User: What chemical problem does this site on the Brevibacillus minor capsid protein pose for a binder?

Model: It mixes aromatic and aliphatic side chains with many acidic ones, so a binder must cover greasy surface while accommodating nearby negative charge. All structures and outcomes here are model predictions, and experiments might show something different.

User: Here is the target: MNFKDYVAQDTRLVFFNPDEFGEIHHVGGRDICIVIDHEELTRRKANTTNPDDGIHDAEILFYAKREDFAGRPAIDGFLTMDGKQYRVTSVQEDAFSYTIALAATRS

And the starting design, a 93-residue helical minibinder: GPERLVRAFRRLVDLLIRRARGEAVSDEELIEAYREVRRELRRLRAAGGEREARAFFLLFIKLAAAVLEYDEDDPERFIRRLREILRRAERLR

Predicted complex (target, then binder):
Amino acid sequence: MNFKDYVAQDTRLVFFNPDEFGEIHHVGGRDICIVIDHEELTRRKANTTNPDDGIHDAEILFYAKREDFAGRPAIDGFLTMDGKQYRVTSVQEDAFSYTIALAATRS
Amino acid sequence: GPERLVRAFRRLVDLLIRRARGEAVSDEELIEAYREVRRELRRLRAAGGEREARAFFLLFIKLAAAVLEYDEDDPERFIRRLREILRRAERLR
Repeated sequence: MNFKDYVAQDTRLVFFNPDEFGEIHHVGGRDICIVIDHEELTRRKANTTNPDDGIHDAEILFYAKREDFAGRPAIDGFLTMDGKQYRVTSVQEDAFSYTIALAATRS
Repeated sequence: GPERLVRAFRRLVDLLIRRARGEAVSDEELIEAYREVRRELRRLRAAGGEREARAFFLLFIKLAAAVLEYDEDDPERFIRRLREILRRAERLR
């Protein structure tokens, strides 16, 4: 097994595992295992040079498996997390996962 | 404490940087170094260091993302990402 394949396999077993540090949240009508990263959001806010990068207004940044979504979440679309509606402001993607930033809706 | 986990992170990062620079580092060596980070992370958590272990876990996710996104045409970007991750891990010590 090559190293890259090992890392990809391990992500589901370790990173997105509720018995490790993954947490089950109700997202988009489904219970999925995600990892919320407040420190990374704070770090990105401190380092942003573009107020339109989707980080400026974000309240939540989280990691999730791509397979837990029907497709790439749309920027400025809505996503419900644990009964609260958010606006998707940033989506980054690697071969296995999404990094998603969410801002409060204007209510 | 976290010192064993930081050493495991450093070893894995060093091996990854060496391979990105063209050194003959085997997949088996990388897998073993990766597993050591996992073992030390679990050990720290089991010893009551839950918040501290979670902070290292988030850095480990970022390391995995760097590996999965690796672009062989830009090894220096990969190396910079890994060095930053290691610096952050060392500050958690």

What does editing the binder with L16D/I31Q do in the first round?

Model: The predicted effect is neutral, so the start remains the working design. On helix 1, D16 mostly gives up leucine's contact with target F3. On helix 2, Q31 still lies against target F3 and Y6 and adds a hydrogen bond to M1's backbone, which may compensate.

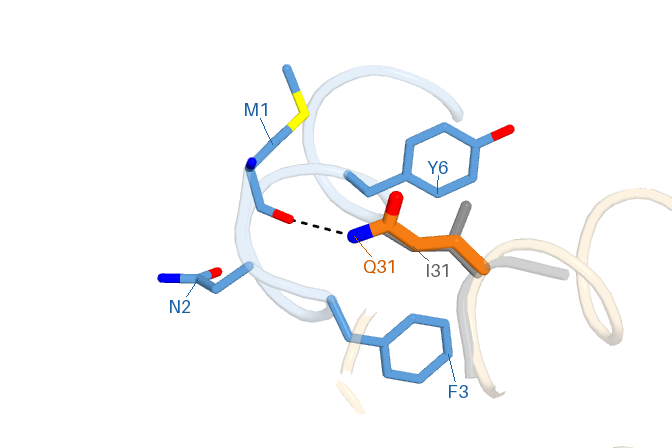
I31Q beside target M1, N2, F3 and Y6, with the old side chain gray, the new one orange and target residues blue. Throughout, dashed lines are the polar contacts of just the one model drawn; the text follows the consensus of the predictions, so the two can differ.

User: What about R19Q/R38Y?

Model: It ranks about level and is not kept. Binder R19 only grazed the target. Y38 exchanges arginine's salt bridge to target D10 and hydrogen bond to Y6 for a hydrogen bond to E20, perhaps an even trade.

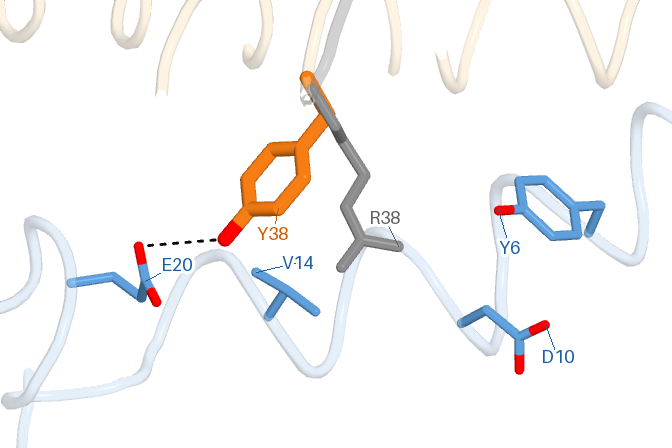
R38Y with target Y6, D10, V14 and E20.

User: And R35L/K62M/A65F?

Model: Predicted binding is essentially unchanged, so the working design stays. L35 loses a hydrogen bond to target Y6, and M62 loses the salt bridge to target D37. On helix 3, M62 and F65 both reach target Y63, so nonpolar contact may offset the polar losses.

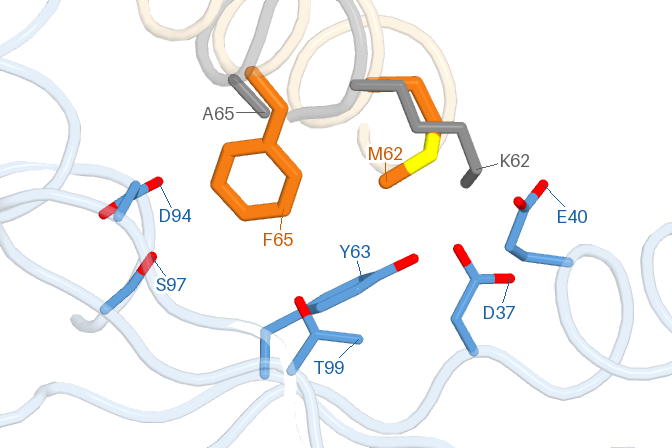
K62M/A65F with target D37, E40, Y63 and D94.

User: How does I31F/A64E/R88G fare?

Model: It is a far poorer predicted binder and is discarded. F31 adds contact with target N2. However, A64 rested on target F15, and its replacement puts a carboxylate near target D10, probably a repulsive pairing. On helix 4, G88 also forfeits a salt bridge to target E40.

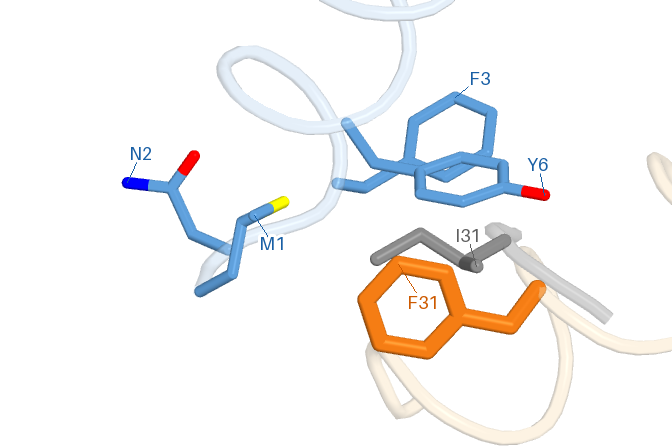
I31F with target M1, N2, F3 and Y6.

User: What happens with L44A/I61M?

Model: The ranking hardly moves, and neither edit is retained. Binder position 44 has no lasting target contact either way. Flexible M61 keeps isoleucine's contacts with target F15, V35 and Y63 and extends to F16, without evident benefit.

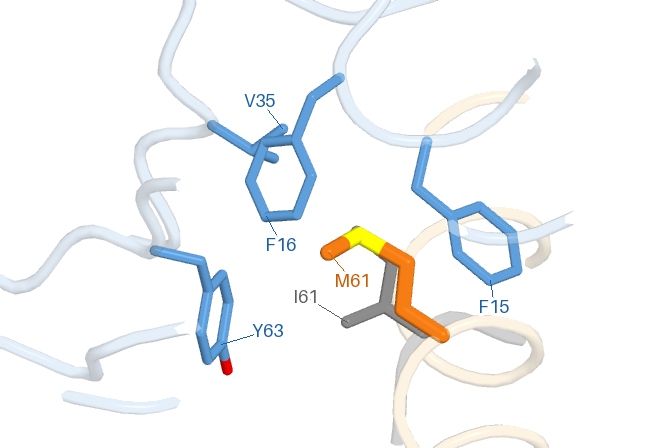
I61M with target F15, F16, V35 and Y63.

User: And D27Y/F57I?

Model: The predicted effect is negative, so both are dropped. Y27 touches target M1 but loses aspartate's hydrogen bond to the F3 backbone. On helix 3, F57 spanned target F15, F21 and V35, whereas the smaller isoleucine reaches only F21. Either loss could matter.

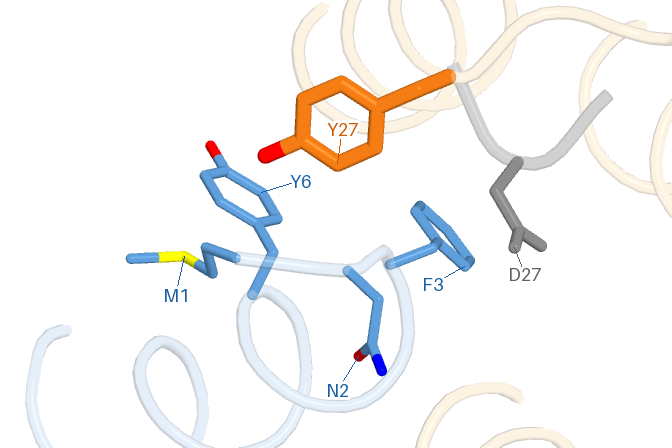
D27Y with target M1, N2, F3 and Y6.

User: What does L41M/F57L do?

Model: It ranks lower and is set aside. Position 41 makes no steady contact before or after, which points toward position 57. Leucine there holds target F15 and F21 but misses V35, suggesting that a broad ring fits this surface better.

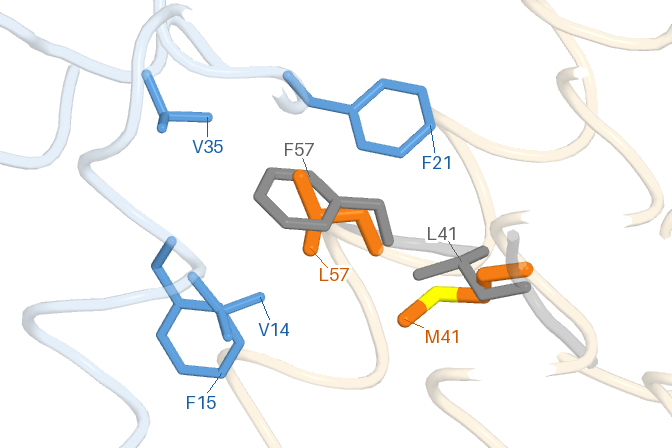
F57L/L41M with target V14, F15, F21 and V35.

User: How about I31F/R54Y/I61M?

Model: It ties with the working design, which stays. F31 adds target N2, and M61 adds F16. Y54 preserves arginine's contact with target F21 and hydrogen bond to the I36 backbone, while gaining V35. More contacts do not necessarily raise the ranking.

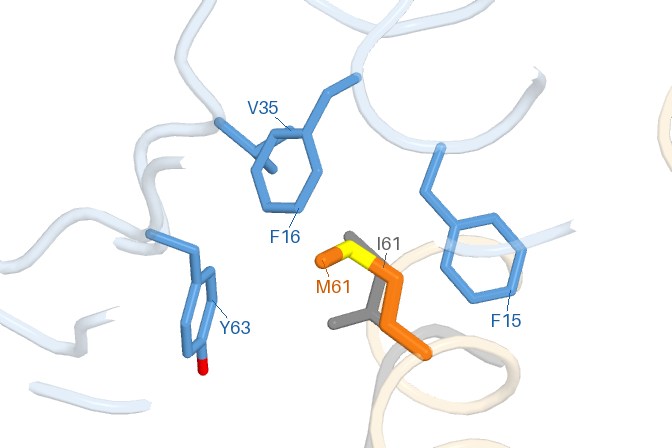
I61M with target F15, F16, V35 and Y63.

User: And F57M/I61V/R88K?

Model: This is predicted to weaken binding greatly and is not kept. M57 retains only target F21, and the shorter V61 gains F96 but loses V35 and Y63, probably leaving the hydrophobic patch underfilled. K88 loses the salt bridge to target E40 while remaining near positively charged R43.

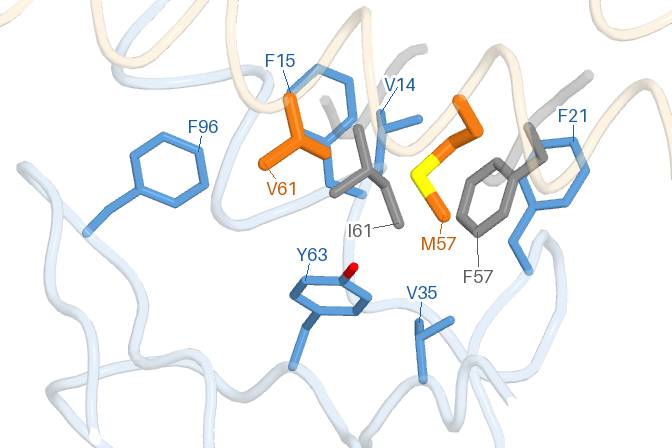
F57M/I61V with target F15, F21, V35, Y63 and F96.

User: What comes of L58Q/A65E?

Model: It is far inferior by the score, so the working design stands. Q58 stays against target D37 and bonds to the I36 backbone, while binder R54 loses its own bond there. E65 places negative charge beside target D94, which alanine only brushed, so repulsion is a plausible cause.

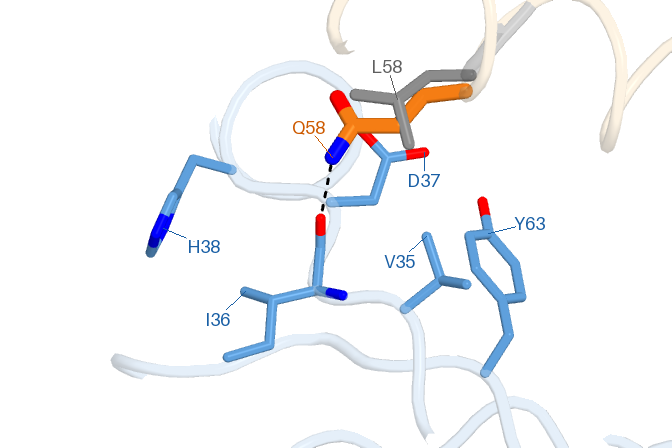
L58Q with target V35, I36, D37 and Y63.

User: What about R35E/R45K/I61M?

Model: It ranks higher and becomes the working design. E35 keeps the hydrogen bond to target Y6, and K45 keeps those to the D19 and E20 backbone. M61 now lies among target F15, F16, Y63 and F96, though binder K62 loses its D37 salt bridge. Since I61M appeared in two level rounds, it cannot simply take the credit.

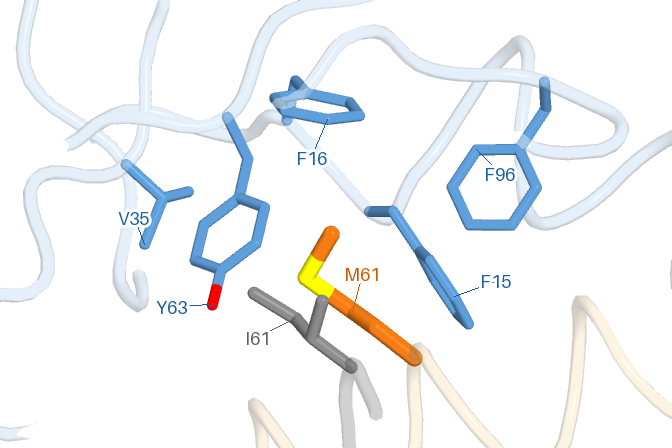
I61M with target F15, F16, V35, Y63 and F96.

User: From there, what does E50D/F57I do?

Model: It is a poorer predicted binder and is dropped. D50 gives up only a glancing touch on target F21, while I57 loses target F15, again suggesting that the ring matters. Binder K45 also loses its hydrogen bonds to the target backbone.

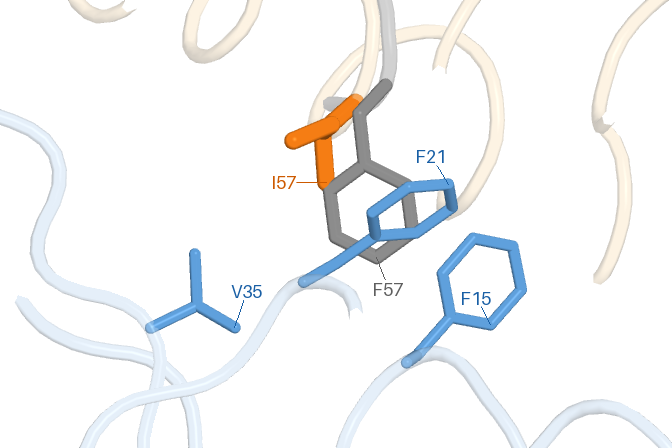
F57I with target F15, F21 and V35.

User: And Y34F/R54Q?

Model: The pair is predicted to strengthen binding, and both edits join the working design. Without its hydroxyl, F34 on helix 2 loses a hydrogen bond to target D10, but still touches F3, Y6, V7 and D10 and adds F15. A purely nonpolar ring may settle better here. Q54 keeps target F21 contact and the I36 backbone bond, losing the one to F21's backbone. Neither edit is tried alone.

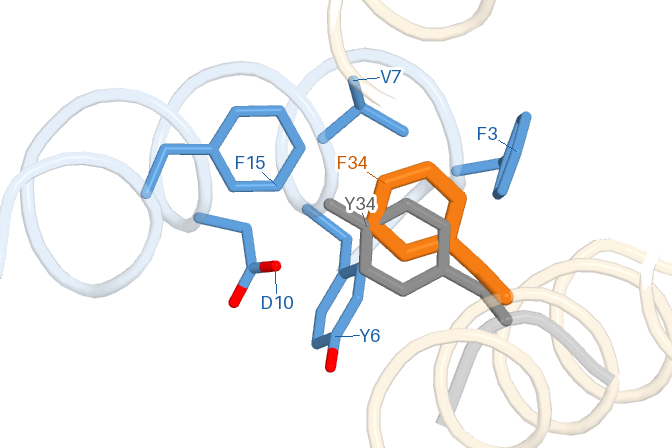
Y34F with target F3, Y6, V7, D10 and F15.

User: How does L16G/K45P/E69R fare?

Model: The predicted effect is strongly negative, and nothing carries forward. G16 abandons target F3, and P45 loses the bond to target E20's backbone and most contact with F21. R69 touches target D94 but gives up glutamate's bond to the A95 backbone. Glycine and proline may also destabilize their helices.

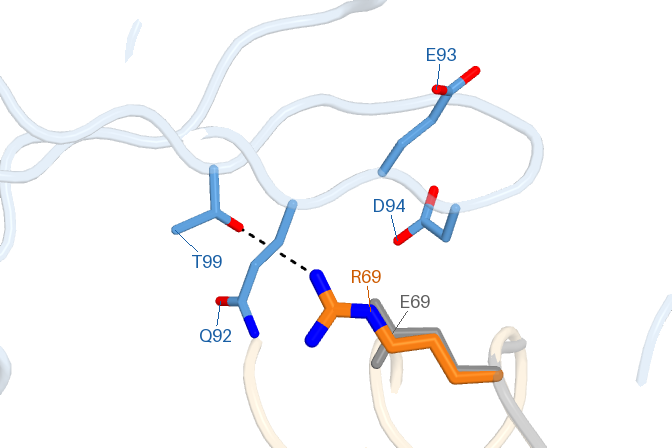
E69R near target Q92, E93 and D94, with the old binder overlaid on the new pose.

User: What about L12I/R19M/L58K?

Model: It ranks about the same, leaving the working design unchanged. Positions 12 and 19 at most graze target F3. K58 keeps leucine's contact with target Y63 and forms salt bridges to D37 and E40. These bring no evident gain, perhaps because pairing charges costs them their surrounding water.

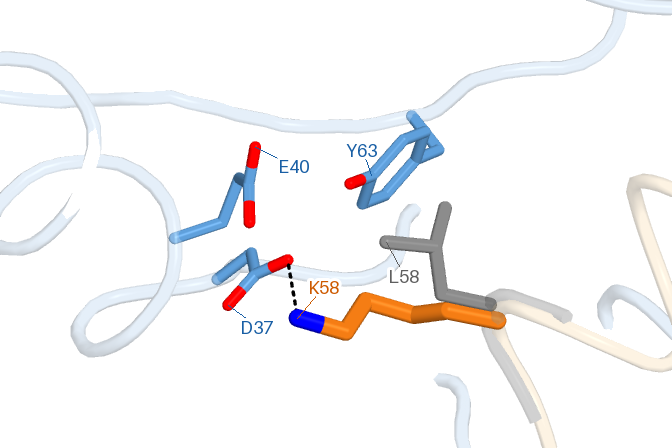
L58K with target D37, E40 and Y63.

User: And I31F/R51L/M61F?

Model: It ranks much lower and is discarded. F31 again adds target N2, as it did in a level round, so suspicion falls more on the other edits. L51 loses arginine's salt bridge to target E39. Rigid F61 keeps target F15, F16 and Y63 but loses F96, and may fit less readily than methionine.

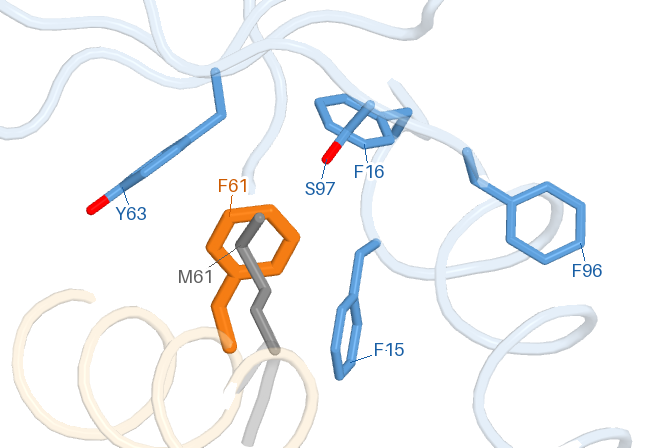
M61F with target F15, F16, Y63 and F96.

User: What does I31L/F60I do?

Model: It is inferior by the score, so neither edit stays. L31 still meets target F3 and Y6, and I60 still meets F15. The contacts do not explain the decline, though replacing a ring may reduce the surface buried.

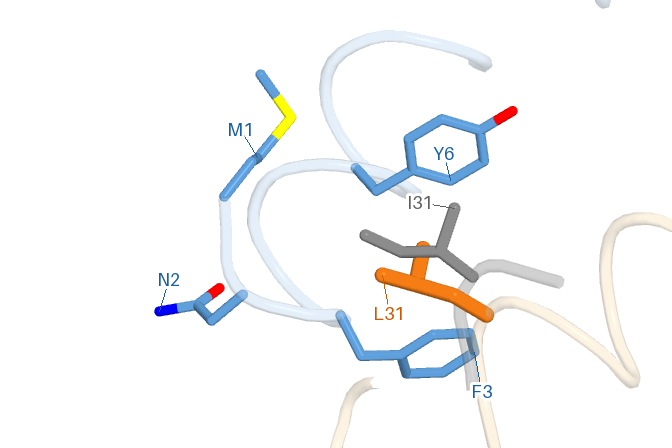
I31L with target M1, N2, F3 and Y6.

User: And L68E/E69I?

Model: This is predicted to weaken binding sharply and is not adopted. L68 covered target V7, A8 and A95, whereas glutamate leaves the first two and sits against acidic D94. It bonds to target A95's backbone, as E69 did, while I69 loses steady contact. Trading nonpolar cover for an acid beside an acid is probably costly.

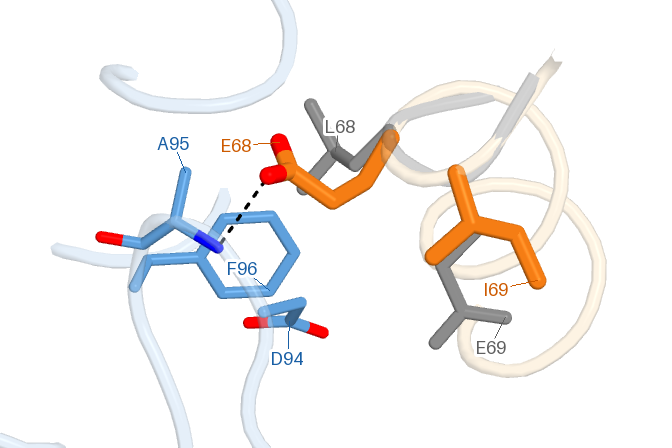
L68E/E69I near target D94, A95 and F96, with the old binder overlaid on the new pose.

User: Which design comes out best overall?

Model: The one carrying Y34F/R35E/R45K/R54Q/I61M, which ranks above the start and has a confidently predicted interface: GPERLVRAFRRLVDLLIRRARGEAVSDEELIEAFEEVRRELRRLKAAGGEREAQAFFLLFMKLAAAVLEYDEDDPERFIRRLREILRRAERLR

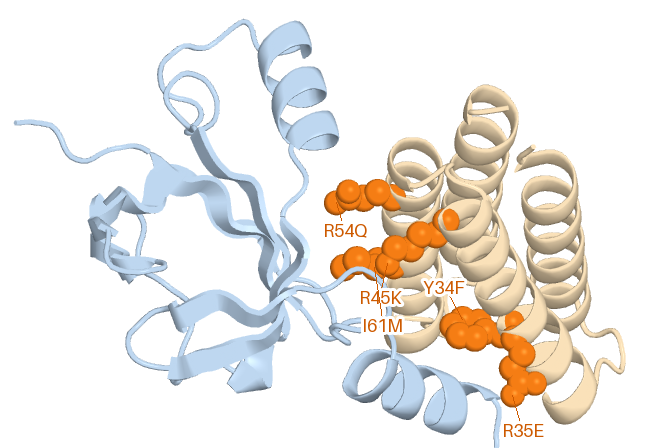
The final complex, with the target pale blue, the binder pale orange and side chains differing from the start as orange spheres.

User: So what does this target want from a binder?

Model: The predictions favor nonpolar coverage from helices 2 and 3. Binder F34 spans target F3, Y6, V7 and F15, while F57 joins F15, F21 and V35. Every round replacing F57 ranks lower, although each includes other edits. The preferred design also keeps a ring at 60 and small alanine at 64 against target F15, flexible methionine at 61 among the aromatics, and leucine at 68 over V7 and A8.

Around these, it places hydrogen-bonding side chains at binder 27, 45, 54 and 69 against the target backbone, and arginines at 38, 42 and 51 beside target D10, E20 and E39. Positions 31, 38, 58 and 62 tolerate some variation, and extra salt bridges do not guarantee a gain.

The predictions argue against acids at binder 64, 65 or 68, near target D10 or D94, against smaller side chains at 57, and against glycine or proline within the helices. Because edits come in groups, each of these preferences is an inference.